Side-chain replacements in a nanobody against a Xanthomonas helix-turn-helix protein

The starting design was a 113-residue nanobody (VHH), modelled against helices and adjoining loops of a helix-turn-helix domain-containing protein from Xanthomonas phaseoli. Every structure and outcome here was computed, and no affinity was measured.

Target sequence: MPSRPARARPPSKARLVFAANVKNARREQDLLQKDLHERTGLSLAYLSDVERGKANISIDNADLIARALGRPLHQLLNPCQQQLQTDPP

Starting nanobody: DVQLVESGGGLVQPGGSLRLSCAASESIASINSIAWYRQGPGEQRELVAVITINGYINYADSVKGRFTISRDNAKNMVYLLMSNLRPEDTAVYYCNRGSRSPWGQGTQVTVSS

Modelled complex:
């Protein structure tokens, strides 16, 4: 067994942005993670990891989540999304 | 709480068409997404189609190309137009915002040869 990928690298900024934007978009739509599970087929544990920034998500899975939320993937990677969502009364 | 009421179900022959209606008690312009689900005899409820407030639409693979979801904000209605119906489409159909909201009575669709 030549490799042991045990490196504890901190999550990238992009992963943390995606995690927050997914969580905020889901909450804005009054959805549970169970609803995303039903729309995507991704496990509840995986979806929880995604929203906590613990999953090294593939582009295909990120796109699947974006489609389930009715958002283009690029919006979920945009760090400015949270500012727009926190302005309403 | 927003109430969603399903109607338009019935008995139809294979290959037929049927339009289901989801009437909302309040403006749907404030509802982020509305989806149709179905539950066949002895089966788990499955997602059929979803439409979001920003106009994105997704379908289950089993109904893609045959079913069309739409919304009419002025009438507070969401529709599911079902074409080329098959016996496996037989189910109780529900509209809902997601699993946090209570399920309605549903509307029965029976496709019988």
């Amino acid at each position: 067994m030549p490799s042991r990928p045990a490196r504890a690298r901190p999550p990238s900024k992009a992963r943390l942005v995606f995690a927050a934007n997914v969580k905020n978009a889901r909450r804005e739509q009054d959805l549970l993670q169970k609803d995303l599970h039903e729309r995507t087929g991704l496990s509840l544990a995986y979806l929880s990891d995604v929203e906590r920034g613990k999953a090294n998500i593939s582009i295909d899975n990120a796109d699947l989540i974006a489609r389930a939320l009715g958002r283009p993937l690029h919006q979920l990677l945009n760090p400015c999304q949270q500012q727009l969502q926190t302005d309403p009364p | 709480d927003v109430q969603l009421v399903e109607s338009g179900g019935g008995l139809v022959q294979p290959g037929g068409s049927l339009r289901l209606s989801c009437a909302a008690s309040e403006s749907i312009a404030s509802i982020n997404s509305i989806a149709w689900y179905r539950q066949g005899p002895g089966e788990q409820r499955e997602l059929v189609a979803v439409i979001t407030i920003n106009g994105y639409i997704n379908y289950a693979d089993s109904v893609k190309g045959r079913f069309t979801i739409s919304r009419d904000n002025a009438k507070n209605m969401v529709y599911l137009l079902m074409s080329n119906l098959r016996p496996e489409d037989t189910a109780v159909y529900y509209c809902n915002r997601g699993s946090r909201s209570p399920w309605g009575q549903g509307t029965q669709v029976t496709v019988s040869s």

Numbering runs sequentially along each chain, without an antibody scheme. In CDR1, Asn32 lay against target Glu28 and Gln29, while Ser33 hydrogen-bonded to target Arg39, which framework Leu47 also touched. In CDR2, Thr52 and Tyr56 rested on the target's Gly70 and Arg71, respectively. From CDR3, Arg97 and Arg100 formed salt bridges with target Asp30, and Ser99 hydrogen-bonded to target Asp35. Each round modified the parent sequence, meaning the best design up to that point.

Round 1 introduced p.Asn58Asp/p.Gly98Leu, and predicted binding was much weaker. Asn58 in CDR2 had only grazed target Arg67, as Gly98 in CDR3 had grazed target Leu31 and Asp35. The variant could not be placed reliably, and the effects of added charge and added bulk could not be separated.

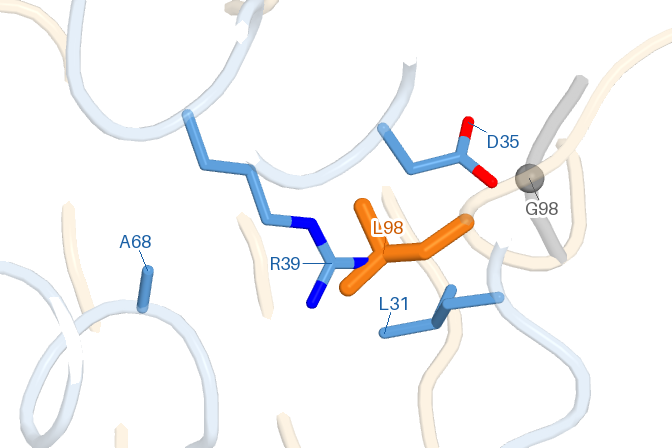
The p.Gly98Leu variant is overlaid on the earlier pose near target Leu31, Asp35, Arg39 and Ala68, with the old side chain gray, the new one orange and target residues blue. Here and below, any dashes link polar atoms that lie close in one sampled model; the text goes by what most predictions agree on, which may be fewer bonds.

Round 2, p.Tyr56Lys/p.Arg100Lys, gave what was expected to be a weaker binder. Lys100 kept the salt bridge to target Asp30 but lost the arginine's packing on Asp30 and Leu32. Lys56 gave up the tyrosine's contact with target Arg71, perhaps through charge repulsion. The pose shifted, with framework Arg45 pairing with target Glu38 and binder Arg97 losing its salt bridge.

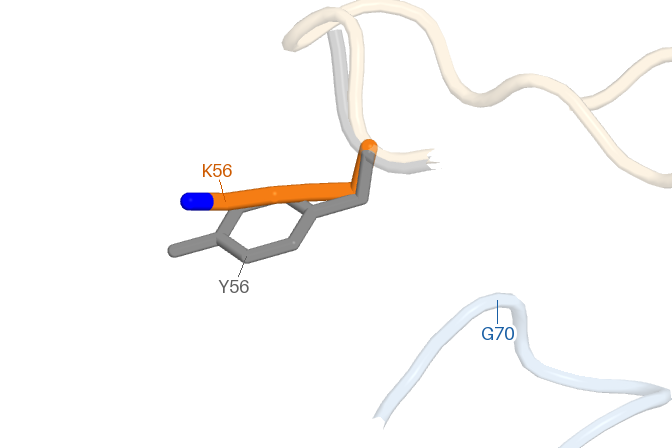
The p.Tyr56Lys replacement is shown near target Gly70, with the old binder overlaid on the new pose.

With p.Gly98Ala alone in round 3, predicted binding was far weaker. No dependable pose emerged, although only a methyl group had been added. Since the glycine hardly touched the target, CDR3 may have needed its small size or its unusual backbone freedom.

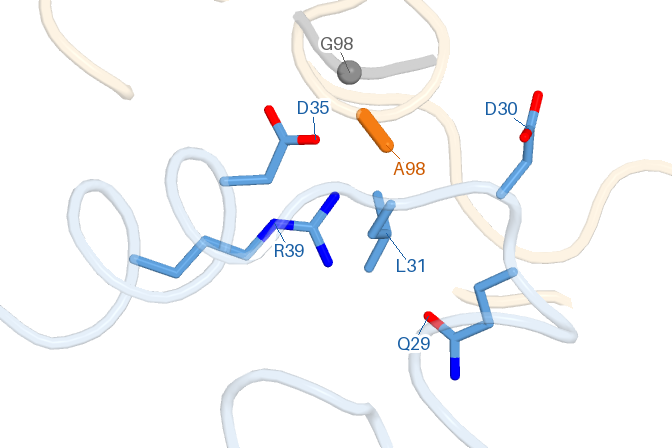
The p.Gly98Ala variant is overlaid on the earlier pose near target Leu31, Asp35 and Arg39.

Round 4 tested p.Asn32Lys, which was expected to be a stronger binder and became the parent sequence. Asn32 had hydrogen-bonded to the backbone of target Glu28, whereas the longer lysine lay along target Gln29 and Asp30. Its positive charge plausibly suited this acidic patch. Elsewhere, framework Trp103 settled against target Glu38, and binder Arg97 lost its bridge to Asp30.

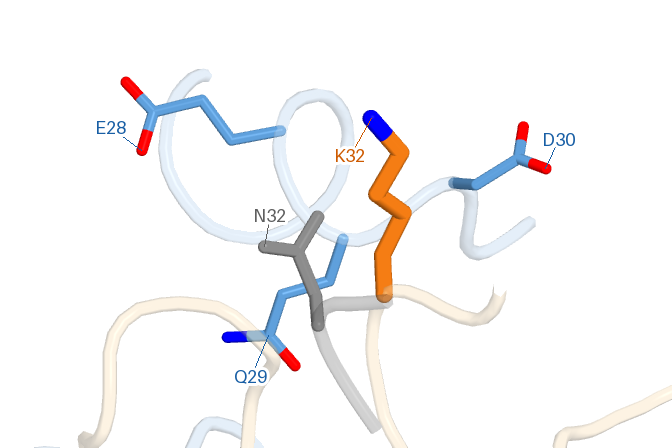
The p.Asn32Lys replacement is shown beside target Glu28, Gln29 and Asp30.

In round 5, p.Tyr56Lys by itself made predicted binding much weaker. The parent's tyrosine had rested on target Arg71 and Gln75, and the variant had no credible pose. Exchanging an aromatic ring for a positive charge beside an arginine was a likely cause.

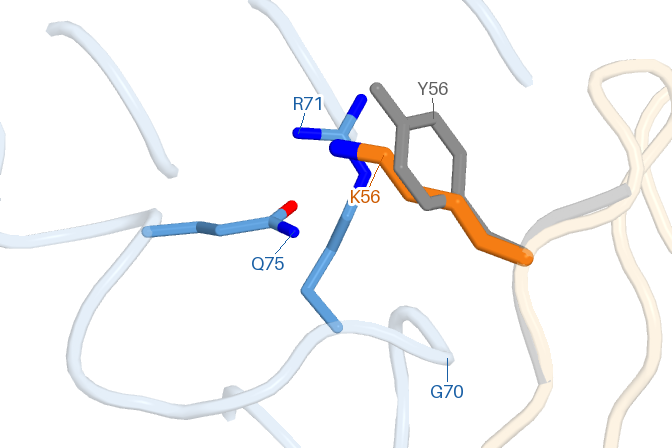
The p.Tyr56Lys variant is overlaid on the earlier pose near target Gly70, Arg71 and Gln75.

The round 6 variant, p.Tyr56Phe/p.Gly98Lys, was expected to be a far weaker binder. Its placement was too uncertain to show whether phenylalanine kept the contacts with target Arg71 and Gln75. Given round 3, losing Gly98 could have sufficed, so little was learned about the tyrosine's hydroxyl.

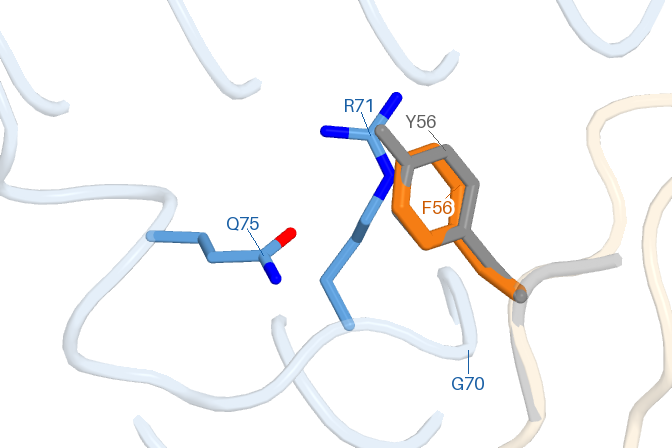
The p.Tyr56Phe variant is overlaid on the earlier pose near target Gly70, Arg71 and Gln75.

Round 7 combined p.Ser33Leu/p.Ala35Glu in CDR1, and predicted binding was much weaker. Ser33 had hydrogen-bonded to target Gln29 and Arg39, which a leucine side chain cannot do, and Ala35 had only brushed Arg39. No convincing complex was found, and either enlargement might have crowded the site.

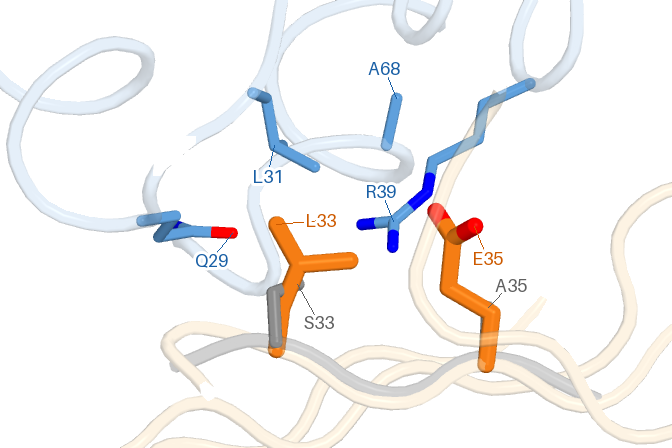
The p.Ser33Leu/p.Ala35Glu variant is overlaid on the earlier pose near target Gln29, Leu31, Arg39 and Ala68.

Predicted binding was essentially unchanged by p.Thr52Trp in round 8. Threonine had leaned on target Gln29; tryptophan hydrogen-bonded to it and spread across target Ala68, Leu69 and Gly70. Binder Lys32 also gained a salt bridge to target Asp30. However, the binder's Ser33 lost hold of Gln29 and its Val50 left Ala68, so gains and losses may have cancelled. Thr52 stayed.

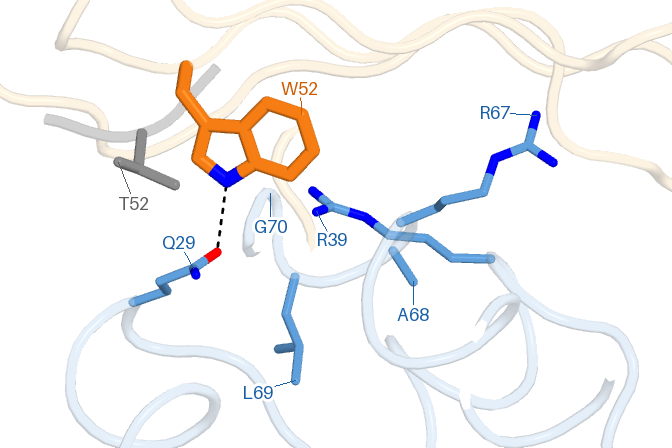
The p.Thr52Trp replacement is shown with target Gln29, Ala68, Leu69 and Gly70.

Round 9, p.Lys32Ser/p.Asn58Ser, left predicted binding about the same. Ser32 traded contact with target Asp30 for a hydrogen bond to the Glu28 backbone. At position 58, the hydrogen bond moved from the backbone of target Arg71 to that of Arg67, while packing on Arg67 and Gly70 persisted. Small polar residues seemed workable as a pair, but the parent sequence was retained.

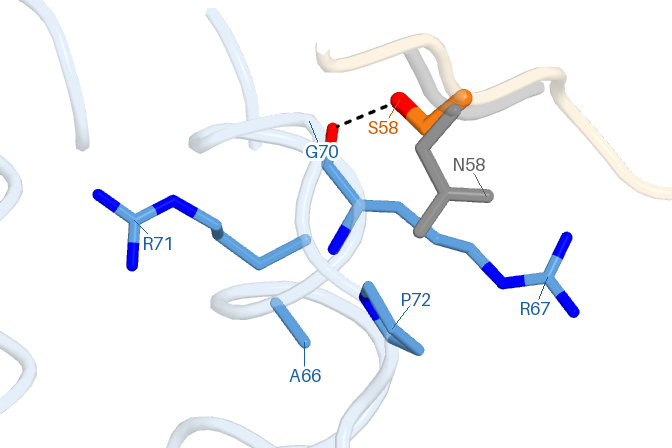
The p.Asn58Ser replacement is shown near target Arg67, Gly70 and Arg71.

In round 10, p.Tyr59Ala in CDR2 made predicted binding stronger, and it was carried forward. Tyrosine and alanine both made only glancing contact with target Arg67, so the contacts did not explain the gain.

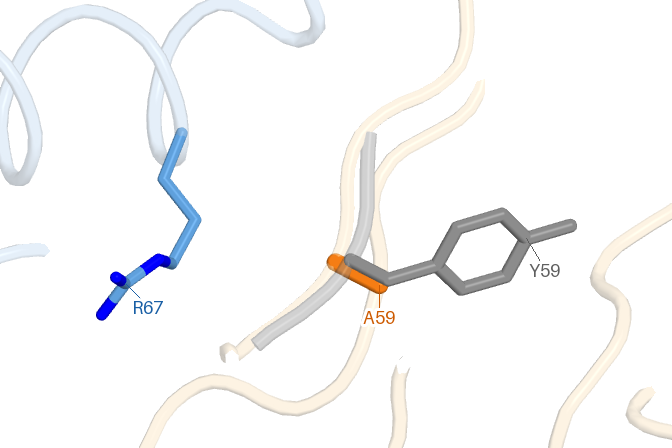
The p.Tyr59Ala replacement is shown beside target Arg67.

Round 11 brought p.Ile57Tyr/p.Arg97Tyr, expected to be a stronger binder, and both replacements entered the parent sequence. Position 57 in CDR2 kept its backbone-to-backbone hydrogen bond with target Gly70. Position 97 still only skimmed target Leu31 and Arg39, though removing a positive charge near Arg39 may have helped. Binder Val50 gained packing on that arginine, while framework Tyr37 lost a hydrogen bond to it.

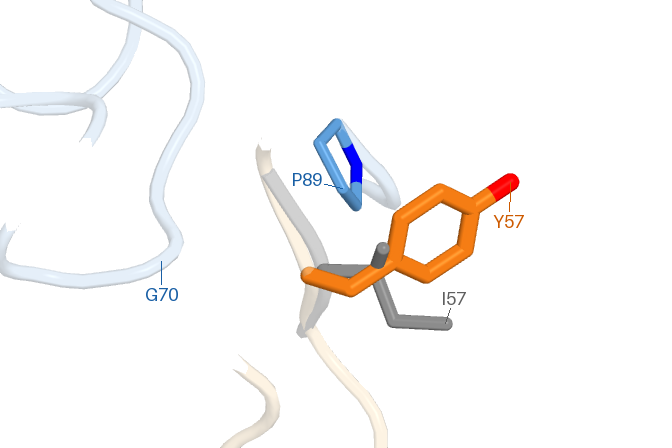
The p.Ile57Tyr replacement is shown with target Gly70 and Pro89.

For p.Ile34Gln/p.Val50Leu in round 12, predicted binding was far weaker. Position 34 in CDR1 remained marginal to the interface. In CDR2, Val50 had fitted against target Arg39, Ala68 and Gly70, and leucine lost the Arg39 contact. Binder Leu47 came off target Arg67 and Ala68, and the Tyr57 backbone bond broke. Despite new hydrogen bonds from binder Asn54 and Asn58, the larger leucine may have pushed the surfaces out of register, though Gln34 could also have contributed.

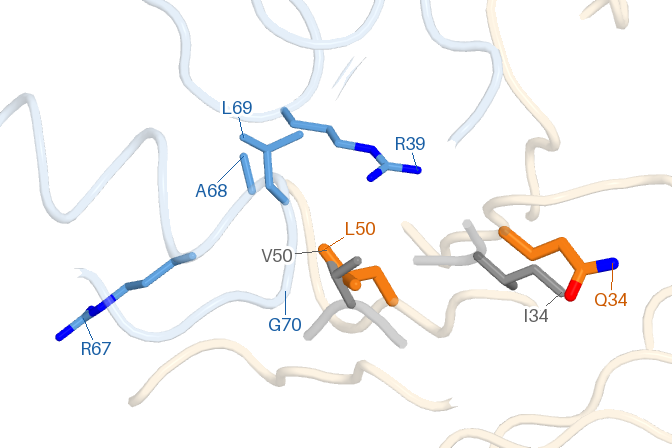
The p.Ile34Gln/p.Val50Leu replacements are shown with target Arg39, Arg67, Ala68 and Gly70.

Round 13 tested the reversion p.Tyr57Ile, with no appreciable change in predicted binding. The backbone bond to target Gly70 survived, binder Arg45 paired with target Glu38, and binder Val50 slipped off target Arg39. Tyr57 was kept, but the comparison suggested that Tyr97 had supplied most of the gain in round 11.

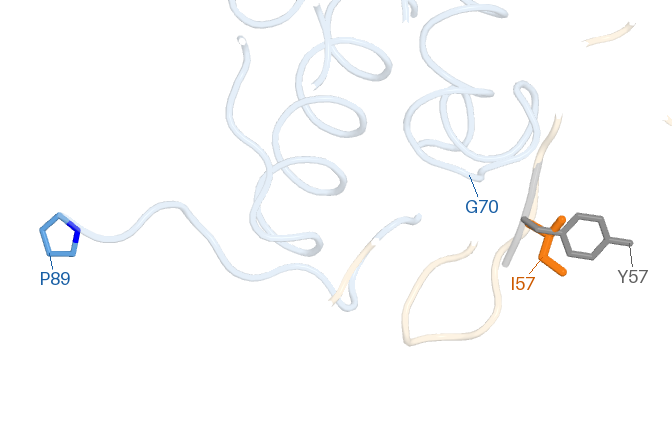
The p.Tyr57Ile replacement is shown with target Gly70 and Pro89.

With p.Ser33His, the round 14 variant was expected to be a much weaker binder. Serine had nestled against target Gln29 and Leu31 while hydrogen-bonding to Gln29 and Arg39. Histidine can also form hydrogen bonds, yet it yielded no reliable pose. Together with the leucine in round 7, this pointed to a lack of room.

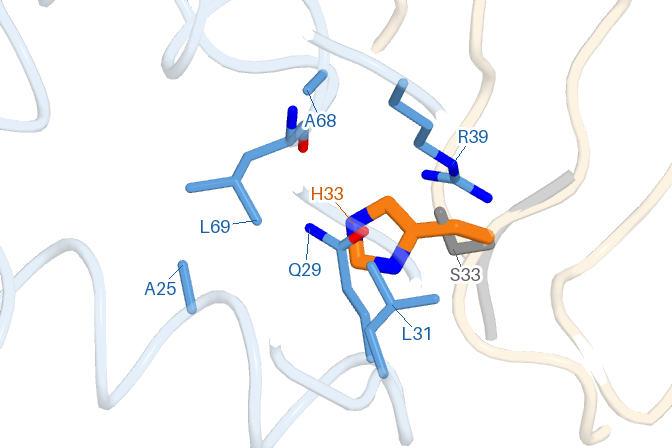
The p.Ser33His variant is overlaid on the earlier pose near target Gln29, Leu31 and Arg39.

Round 15 paired p.Ile34Thr/p.Tyr56Glu; predicted binding was stronger, and the variant became the parent sequence. Tyr56 had by then been touching target Arg71 and the tail from Asp87 to Pro89. Glutamate gave up the tail and formed a salt bridge with Arg71, while Thr34, like isoleucine, scarcely reached target Arg39. Charge pairing fitted the opposite result with Lys56, although neither replacement was tested alone.

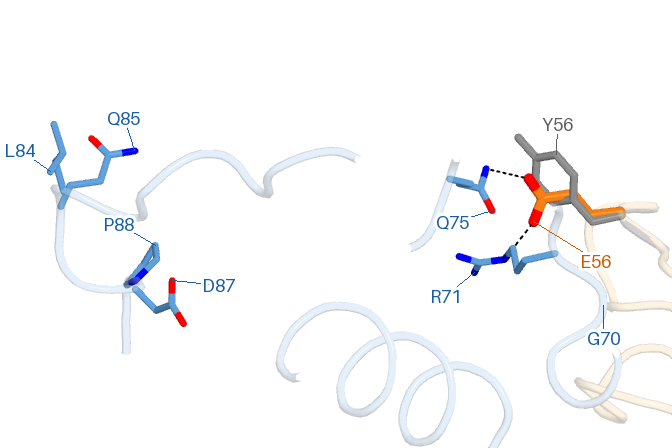
The p.Tyr56Glu replacement is shown near target Arg71, Gln75, Asp87 and Pro88.

In round 16, p.Ala35Asp made predicted binding much weaker. This was despite a new salt bridge and packing with target Arg39, which alanine had hardly reached, and added contacts from binder Ser99 and Arg100. The contacts alone did not account for the loss. Burying a carboxylate may have cost more than the bridge returned, as might also have been true of Glu35 in round 7.

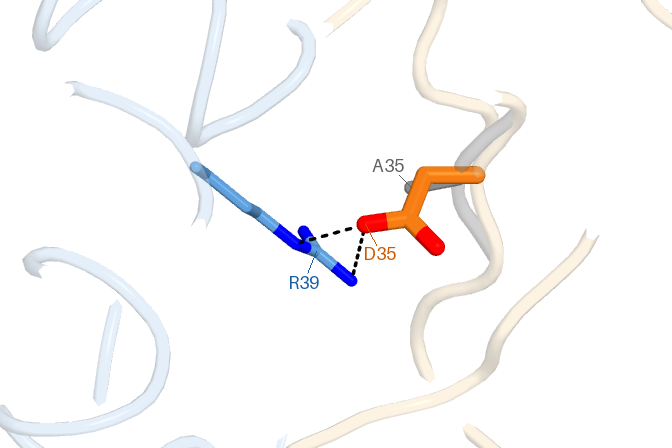
The p.Ala35Asp replacement is shown beside target Arg39.

Round 17, p.Val50Ile, produced what was expected to be a far weaker binder. Isoleucine touched target Leu69 and Gly70 but lost the valine's contacts with Arg39 and Ala68. Binder Tyr57 and Asn58 lost their hydrogen bonds to the backbone of target Gly70 and Arg71, and binder Leu47 left target Arg67. The resemblance to round 12 suggested that one extra carbon here was enough to unseat CDR2.

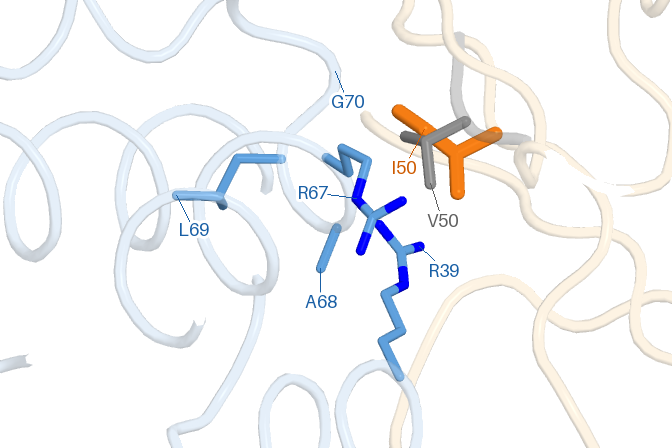
The p.Val50Ile replacement is shown with target Arg39, Ala68, Leu69 and Gly70.

The best design overall came from round 15 and carried p.Asn32Lys/p.Ile34Thr/p.Tyr56Glu/p.Ile57Tyr/p.Tyr59Ala/p.Arg97Tyr. Its interface was modelled with confidence, and it was expected to be a far stronger binder than the starting design.

Final nanobody: DVQLVESGGGLVQPGGSLRLSCAASESIASIKSTAWYRQGPGEQRELVAVITINGEYNAADSVKGRFTISRDNAKNMVYLLMSNLRPEDTAVYYCNYGSRSPWGQGTQVTVSS

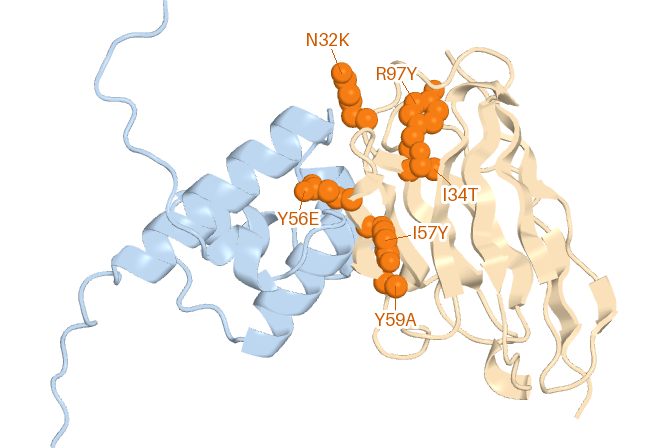
The whole final complex is shown with the target pale blue, the binder pale orange and the side chains that differ from the start as orange spheres.

The predictions favored a close fit around target Arg39 and the stretch from Arg67 to Arg71. On the binder, this meant a small polar Ser33 bonding to target Gln29 and Arg39, a compact hydrophobic Val50 packing alongside Leu47, and hydrogen bonds from positions 57 and 58 to the target backbone. Framework Tyr37 and Trp103 covered target Glu38, framework Asp61 paired with target Arg67, and Ser99 held target Asp35. Complementary charge appeared useful at the edges, with Lys32 near target Asp30 and Glu56 against target Arg71. Alanine at binder position 59 and tyrosine at 97 were also preferred, for less clear reasons, while positions 52 and 57 tolerated different side chains.

The predictions argued against replacing binder Gly98, enlarging Ser33 or Val50, placing lysine at 56, or putting an acid at 35, even one that could form a salt bridge.